# A nanobody on the OmpA-like domain of *Alteromonas mediterranea*: the interface, change by change

The target is the OmpA-like domain-containing protein from *Alteromonas mediterranea*.

Target sequence: MREQFLLDVKFAHDKATITSEYLPQAKQLTDILRQDEELSITIEGHTSLIGSEAYNLDLSQRRANAVRELLITRYGINPSRITAVGYGEQQPIAHDGTPEAQKVNRRVVALIYYYPKK

Starting nanobody, numbered, like the target, sequentially along the chain: QVQLVESGGGLVQPGGSLRLSCAASGFTSPIYVMAWFRQAPGKEREGVSWLLVRINIRTYVDSVKDRFTISRHNANNTVYLQMNMLKPEDTAIYYCAASEESELLMFSEDYYYWGQGTQVTVSS

Co-folded model of the target and the binder:
Amino acid sequence: MREQFLLDVKFAHDKATITSEYLPQAKQLTDILRQDEELSITIEGHTSLIGSEAYNLDLSQRRANAVRELLITRYGINPSRITAVGYGEQQPIAHDGTPEAQKVNRRVVALIYYYPKK
Amino acid sequence: QVQLVESGGGLVQPGGSLRLSCAASGFTSPIYVMAWFRQAPGKEREGVSWLLVRINIRTYVDSVKDRFTISRHNANNTVYLQMNMLKPEDTAIYYCAASEESELLMFSEDYYYWGQGTQVTVSS
């Protein structure tokens, strides 16, 4: 059974640096992972539709990697439990061209994987 | 018809305790997340605690961690929030929310089902 945890991490344009005001969400995700050592996660990076597909794919991968590295280095989560994948602009959730829609599409999402217990 | 009904709010002195209840009924699909939110006067509604029902995992906003405990009664669809070591800053209307989505939704904008709220006042 798969559950999704939305981690709303803000990045400066063209950057993959996580600002300190978003550390509370990373801490909550860490607390979840520590409650069950069998949980694993995939961190998905997403971008707006602005820029080339190749550029956005690379940027989203770097953003997902930044979140993964934060969980490992700051919070001590085992690297084998965390996968980081960038999807670039390929999975938008808002489709109009407004700045508000582009802001919504710029996101990092955590997907939690577990097996149902008997 | 989906209903969430909160109860257990009240007036308490600092350092005191309250236990909130949220009774859920009328859902036709499995509930994946049950959550408590709160709204103080002049502030936005903020998340307090979340229960990932299917895997029985709990998370909390940092300001209430170690003081509040979310729990569920196994025999019914009732979720509790045990609030200990209450502070004046905890004064707010507390709301129960639920999601049938298999996603952990941390923000109030992401929830469709809400209770009417119960007032918690912490004052000397």

All the structures and binding outcomes described here are computed; none has been measured.

## CDR2 near Q35 and CDR3 along the strand at Q4

The first variant changes R to K at position 58, in the binder's CDR2. Once K58 is introduced, the predicted interaction between this binder and the target persists unaltered. R58 reaches the target through its backbone, which hydrogen-bonds to the target's Q35, and K58 keeps that same bond. The likely reason is that the contact does not depend on the side chain, and the swap also preserves the positive charge. The starting design remains the reference.

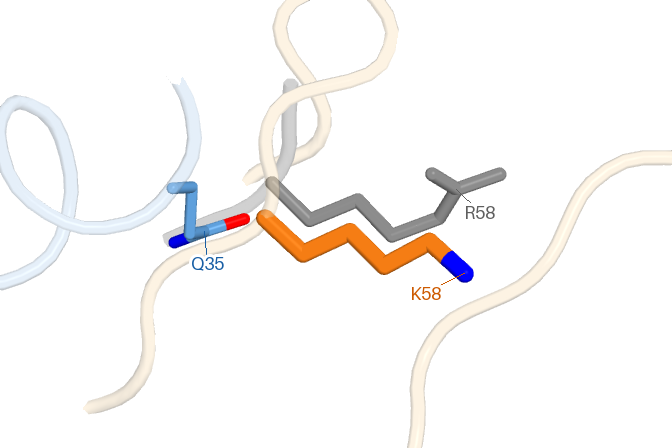
Close-up of R to K at position 58 near the target's Q35, with the old side chain in gray, the new one in orange and the target residue in blue. Dashes in these pictures mark polar contacts in a single prediction; the text goes by what most predictions agree on, which may be fewer bonds.

The next variant changes S to W at position 102, in CDR3. S102W is predicted to be binding-neutral. In the reference, S102 pairs backbone to backbone with Q4, on one of the target's strands. W102 gives up that pairing, but hydrogen-bonds to the target's E3 and lies against F5. A plausible reading is that the new aromatic and polar contacts roughly pay for the lost backbone bond. The reference does not change.

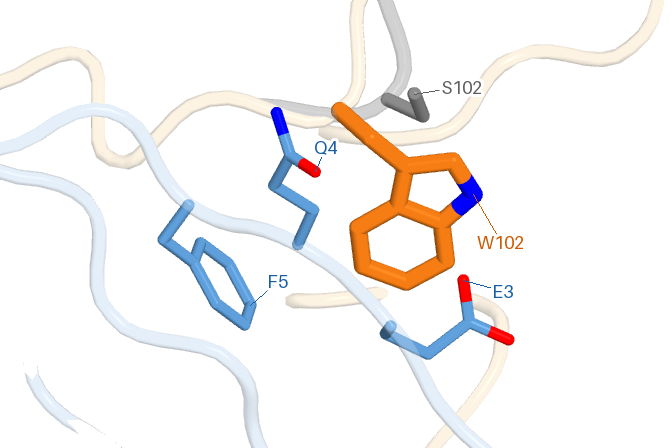
Close-up of S to W at position 102, with the old binder laid onto the new pose, near target residues E3, Q4 and F5.

Three changes then arrive together: W to I at position 50, R to N at 58 and S to H at 102. In silico, the triple variant's affinity declines relative to the reference. In the reference, W50 covers the target's Q28, R58 holds Q35 through its backbone, and S102 pairs with Q4. The model does not settle on a reliable placement for the variant, so no new contacts can be read. One possible factor is the loss of the broad W50 side chain, but the changes are not separated and none can be singled out. The reference stays.

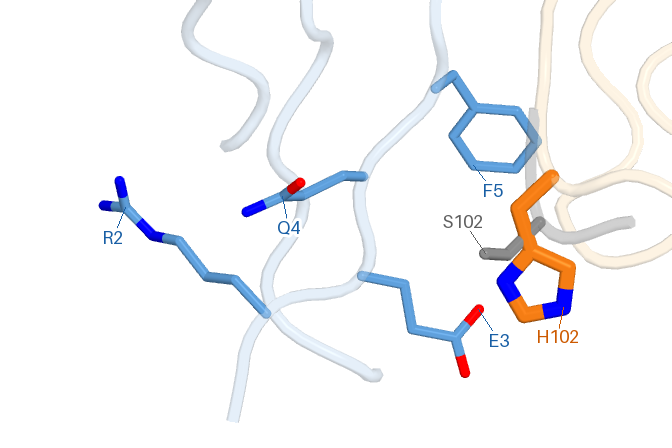
Close-up of S to H at position 102 near target residues R2, E3, Q4 and F5.

## The far end of CDR3 and the middle of CDR2

The next variant also carries three changes, all in CDR3: M to I at position 106, E to R at 109 and Y to K at 112. Once they are introduced, the predicted interaction between binder and target strengthens. M106 sits against the target's F5 and Q28; I106 keeps Q28 and trades F5 for Q25. Positions 109 and 112 have no steady target contact before or after, although both changes make the loop more positive. The contacts do not say which change matters, or whether all do. I106, R109 and K112 are carried forward in the new reference.

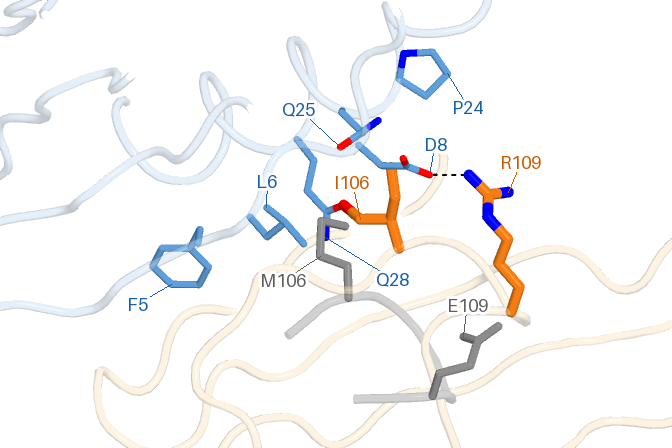
Close-up of M to I at position 106 and E to R at 109, near target residues F5, L6, D8, P24, Q25 and Q28.

In CDR2, I to M at position 55 comes next, alone. I55M is predicted to be a gain for binding. I55 rests against the target's Y114, and M55 keeps that contact while adding F5. Nearby, the binder's I57 also picks up the target's Q35. The longer methionine side chain probably covers more of this greasy, aromatic surface. M55 joins the reference.

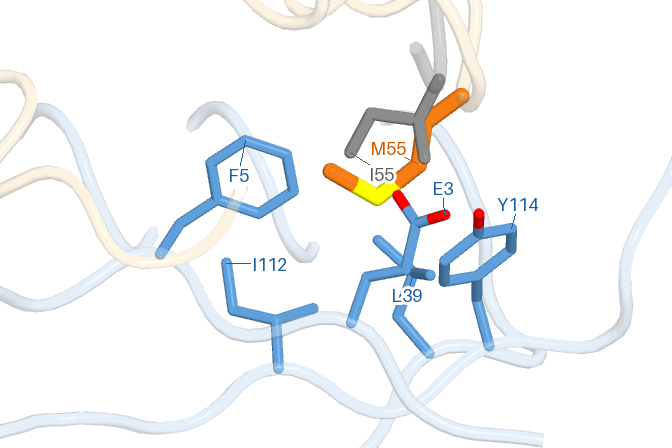
Close-up of I to M at position 55 near target residues E3, F5, L39, I112 and Y114.

Two residues earlier in CDR2, V changes to P at position 53. In silico, the V53P variant's affinity is on par with the reference. Neither V53 nor P53 makes a steady contact with the target. Around them, the binder's Y32 gains a hydrogen bond to the target's E3, while L52 loses its contact with I32. These small shifts may cancel out. The reference stands, with V53 in place.

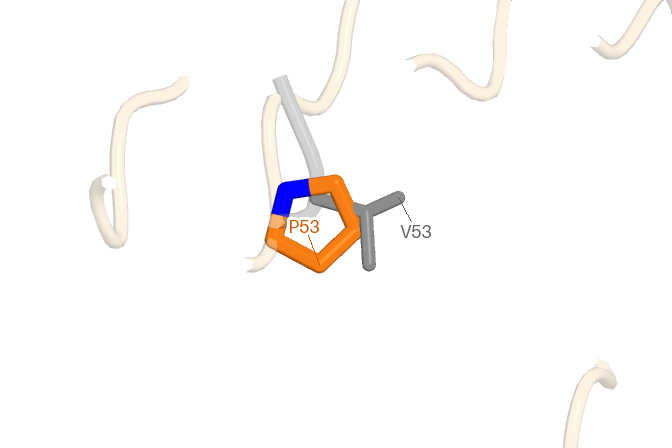
Close-up of V to P at position 53, where no target residue is close enough to be drawn.

The following variant alters three CDR2 residues: R to Y at position 54, I to F at 57 and R to N at 58. Once these are introduced, the predicted interaction weakens greatly. In the reference, R54 forms a salt bridge with the target's E3, I57 lies against I32 and Q35, and R58 bonds to Q35 through its backbone. The variant has no dependable modelled placement, so the fate of each contact is unknown. Tyrosine cannot supply arginine's positive charge opposite E3, which may contribute, but the three changes are not separated. The reference is kept.

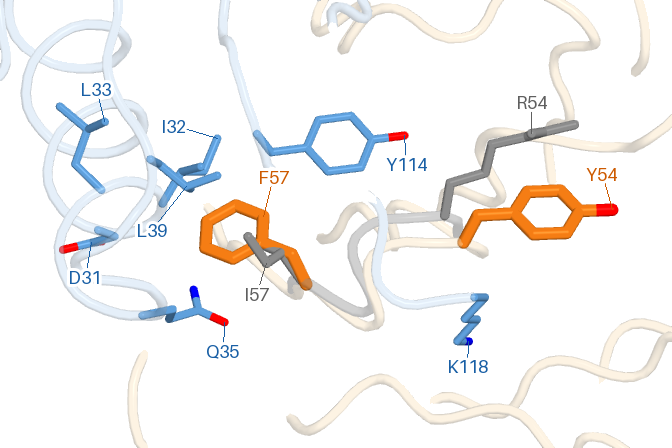
Close-up of R to Y at position 54 and I to F at 57, with the variant laid onto the earlier design's pose, near target residues D31, I32, L33, Q35, L39, Y114 and K118.

## The CDR3 stretch from 102 to 109

At position 105 of CDR3, L changes to S. L105S is predicted to be a gain for binding, even though the residue itself loses contact. L105 lies against the target's L6 and L7, whereas S105 only comes near Q25. The neighbors compensate: the side chain of S102 now hydrogen-bonds to the backbone of Q4, L104 reaches L7, and R54 reaches P116, while I57 lets go of Q35. Perhaps the smaller side chain lets the surrounding loop settle closer. S105 enters the reference.

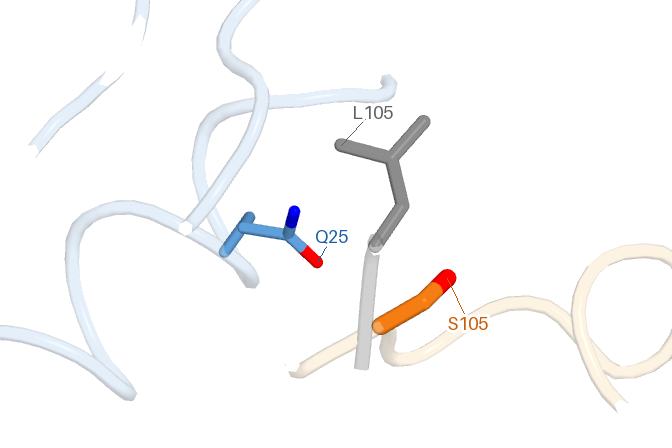
Close-up of L to S at position 105, with the old binder laid onto the new pose, near the target's Q25.

Next come I to H at position 57, S to W at 102 and E to Y at 103, together. In silico, this variant's affinity declines steeply relative to the reference. There, I57 covers the target's I32, S102 bonds to Q4 through its side chain and to L6 backbone to backbone, and E103 lies against L6. No trustworthy placement emerges for the variant. Histidine is a more polar partner for I32 than isoleucine, a possible weakness, but the blame cannot be divided. S102W was neutral by itself, though in the starting design, where its surroundings differed. The reference holds.

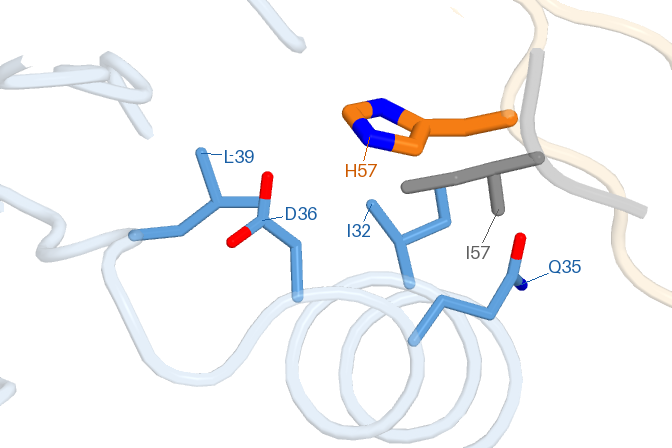
Close-up of I to H at position 57 near target residues I32, Q35, D36 and L39.

Near the end of CDR3, R changes to Y at position 109, on its own. Once Y109 is introduced, the predicted interaction between binder and target weakens. By this stage R109 hydrogen-bonds to the target's Y22, and Y109 makes no steady contact at all. Losing that bond, along with the positive charge, is the simplest explanation. R109 therefore stays in the reference.

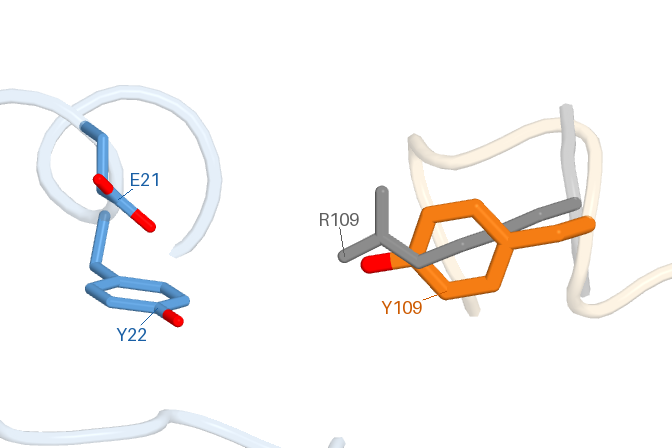
Close-up of R to Y at position 109 near target residues E21 and Y22.

## CDR2 and CDR3 across the strands

One variant now spans both loops, with L to F at position 52, E to L at 103 and F to N at 107. The trio is predicted to be a gain for binding. F52 keeps L52's contacts with the target's F5 and I32. L103 holds L6 and adds Q4 and V109, while N107 exchanges F107's contacts with E21 and Y22 for a hydrogen bond to D8. The whole pose shifts: M55 now reaches E3 and I32, R54 moves from Y114 and P116 to E3, and V33 leaves F5. An uncharged leucine plausibly suits the nonpolar L6 and V109 better than glutamate does, but the gain belongs to the set. F52, L103 and N107 are all carried forward.

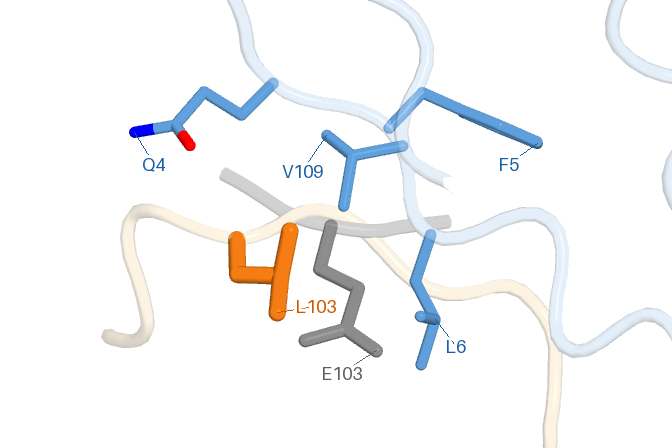
Close-up of E to L at position 103 near target residues Q4, F5, L6 and V109.

The next variant combines R to L at position 54, R to Q at 58 and N to D at 107. In silico, its affinity declines steeply relative to the reference. In the reference, R54 has its salt bridge with the target's E3, R58 its backbone bond to Q35, and N107 its hydrogen bond to D8. The variant's placement is too uncertain to show what replaces them. Both L54 and D107 look electrostatically unfavorable, one removing a positive charge near E3 and the other adding a negative charge near D8, but their shares are unknown. The reference is unchanged.

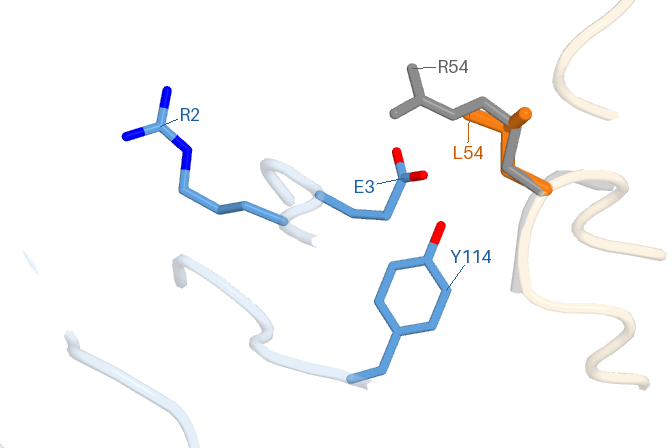
Close-up of R to L at position 54, with the variant laid onto the earlier design's pose, near target residues R2, E3 and Y114.

## Positions 55, 103 and 104 around F5

M to I at position 55, L to F at 104 and K to D at 112 form the next set. Once they are introduced, the predicted interaction weakens greatly. M55 touches the target's E3, I32, I112 and Y114, but I55 keeps only Y114. F104 retains the backbone pairing with Q4 and L6 and the contact with F5, yet loses L104's side-chain contacts with E3 and Q4. Position 112 touches nothing steadily either way. Elsewhere W50 leaves Q28, F52 leaves F5 and R54 no longer lies against E3, while T59 gains I32 and S102 pairs with Q4. Shrinking coverage at position 55 may be part of the problem, though the set does not isolate it. The reference remains.

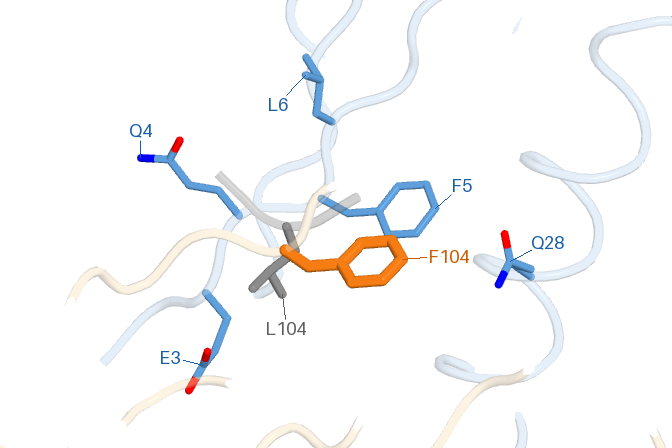
Close-up of L to F at position 104 near target residues E3, Q4, F5, L6 and Q28.

Position 104 is then changed alone, from L to S. L104S is predicted to be a loss for binding. L104 lies against the target's E3, Q4 and F5 and pairs through its backbone with Q4 and L6; S104 keeps only the pairing with L6. W50 and the backbone of Y60 also lose Q28, although T59 gains it and D62 moves away from the like-charged D31. Serine is probably too small and polar to fill leucine's place. L104 stays in the reference.

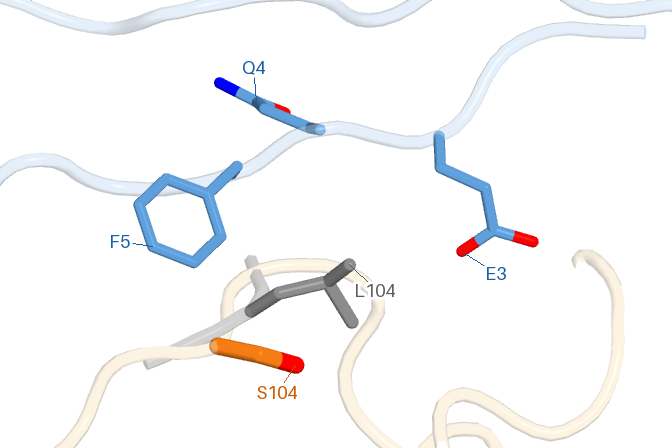
Close-up of L to S at position 104 near target residues E3, Q4 and F5.

Another set brings F to M at position 52, L to F at 103 and L to I at 104. In silico, this variant's affinity declines steeply relative to the reference. M52 keeps the target's I32 but loses F5, F103 keeps Q4 but loses L6 and V109, and I104 keeps its backbone pairing and F5 but loses E3 and Q4. M55 also leaves I32, I106 leaves F5, and the backbone of Y60 leaves Q28. All three new residues are still hydrophobic, so the fit of their shapes may matter more than greasiness, but no single change can be held responsible. The reference is retained.

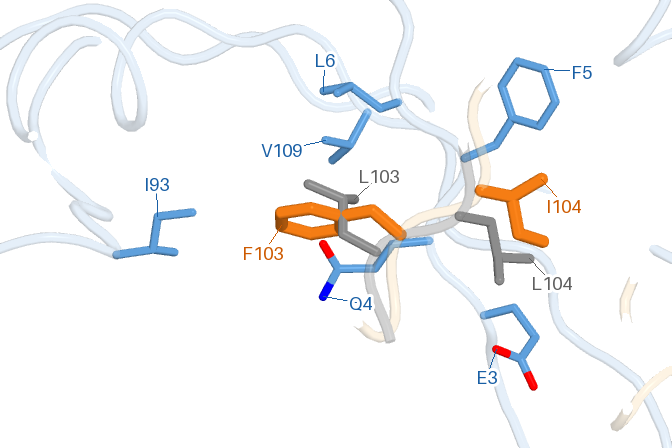
Close-up of L to I at position 104 and L to F at 103, near target residues E3, Q4, F5, L6, I93 and V109.

## Position 54 beside E3

R to H at position 54 is tried alone. Once H54 is introduced, the predicted interaction between binder and target persists unaltered. R54's salt bridge and packing with the target's E3 disappear, and M55 loses I32. In return, the backbone of H54 hydrogen-bonds to Y114, and N107 gains a hydrogen bond to Q25. These new bonds may offset what is lost. The reference keeps R54.

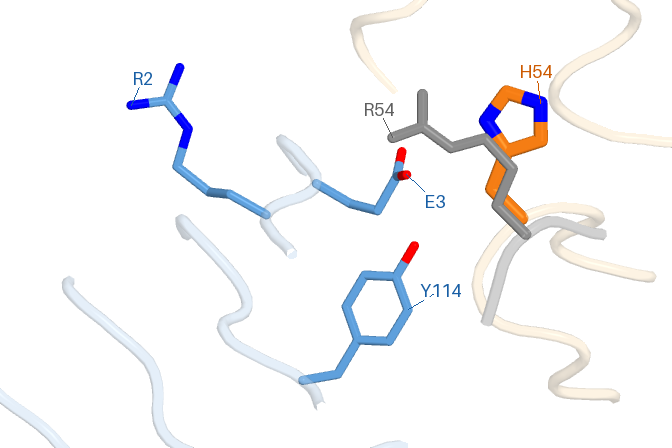
Close-up of R to H at position 54 near target residues R2, E3 and Y114.

The last variant changes R to W at the same position. R54W is predicted to be a large loss for binding. W54 abandons E3 and lies only loosely near the target's Y114, P116 and K117. The disturbance spreads: M55 loses E3, K65 loses its salt bridge with D31, and L103 loses V109. Since H54 also gives up the salt bridge without a predicted penalty, that loss alone is not a sufficient explanation; tryptophan's bulk may be what unsettles the neighbors. R54 stays.

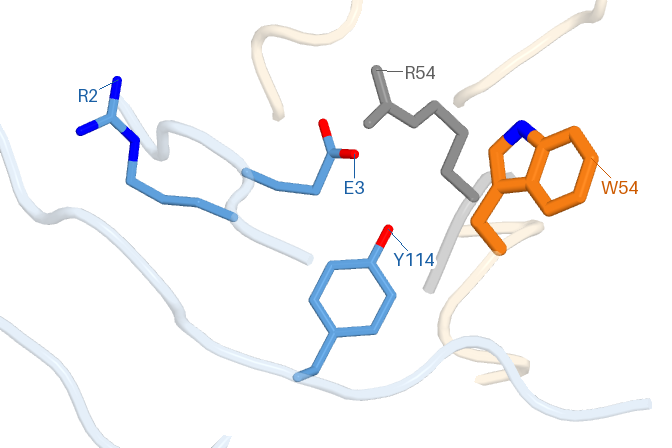
Close-up of R to W at position 54 near target residues R2, E3 and Y114.

The overall best is therefore the reference that came out of the F52, L103 and N107 set. It carries M55, F52, L103, S105, I106, N107, R109 and K112, and is predicted to bind far better than the starting design.

Final nanobody sequence: QVQLVESGGGLVQPGGSLRLSCAASGFTSPIYVMAWFRQAPGKEREGVSWLFVRMNIRTYVDSVKDRFTISRHNANNTVYLQMNMLKPEDTAIYYCAASEESLLSINSRDYKYWGQGTQVTVSS

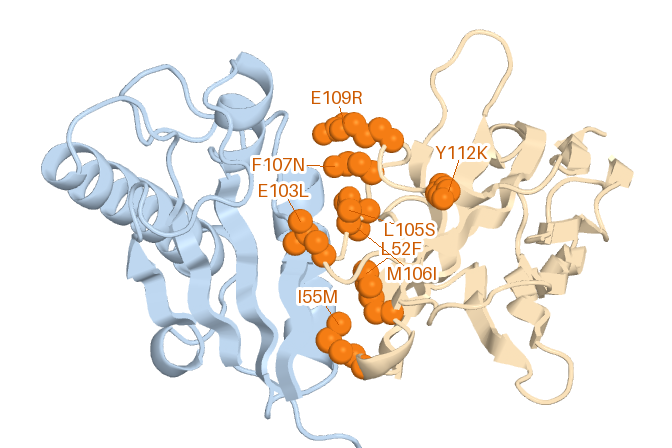
The whole final complex, with the target in pale blue, the binder in pale orange and the side chains that differ from the start shown as orange spheres.

## What this target wants from a binder

The predictions favor a binder that covers the nonpolar patch around F5, L6, I32, V109, I112 and Y114, and that meets the polar and charged residues at its edges with matching chemistry.

In CDR2, position 55 favors a long, flexible nonpolar side chain: methionine beats isoleucine when changed alone. Phenylalanine at 52 and isoleucine at 57 cover I32 in the best design, but their alternatives were tried only in sets. At 54, beside E3, arginine and histidine are predicted to be equivalent and tryptophan is best avoided; tyrosine and leucine appear only in failing sets. Position 58 works through its backbone and accepts arginine or lysine, while asparagine and glutamine there remain doubtful.

In CDR3, leucine at 104 is a clear preference over serine, with phenylalanine and isoleucine suspect but not isolated. Leucine at 103 suits L6 and V109, though it arrived with other changes. Position 105 favors small serine over leucine, a reminder that more nonpolar surface is not always better. Near D8, the predictions favor arginine over tyrosine at 109 and are compatible with asparagine at 107; added negative charge there looks risky, but is untested alone.

Along the helix, W50, T59 and the backbone of Y60 meet Q28, while D62 and K65 form salt bridges with K27 and D31. The three framework residues and T59 were never changed, and W50 only within a set, so keeping them is a cautious choice rather than a tested rule.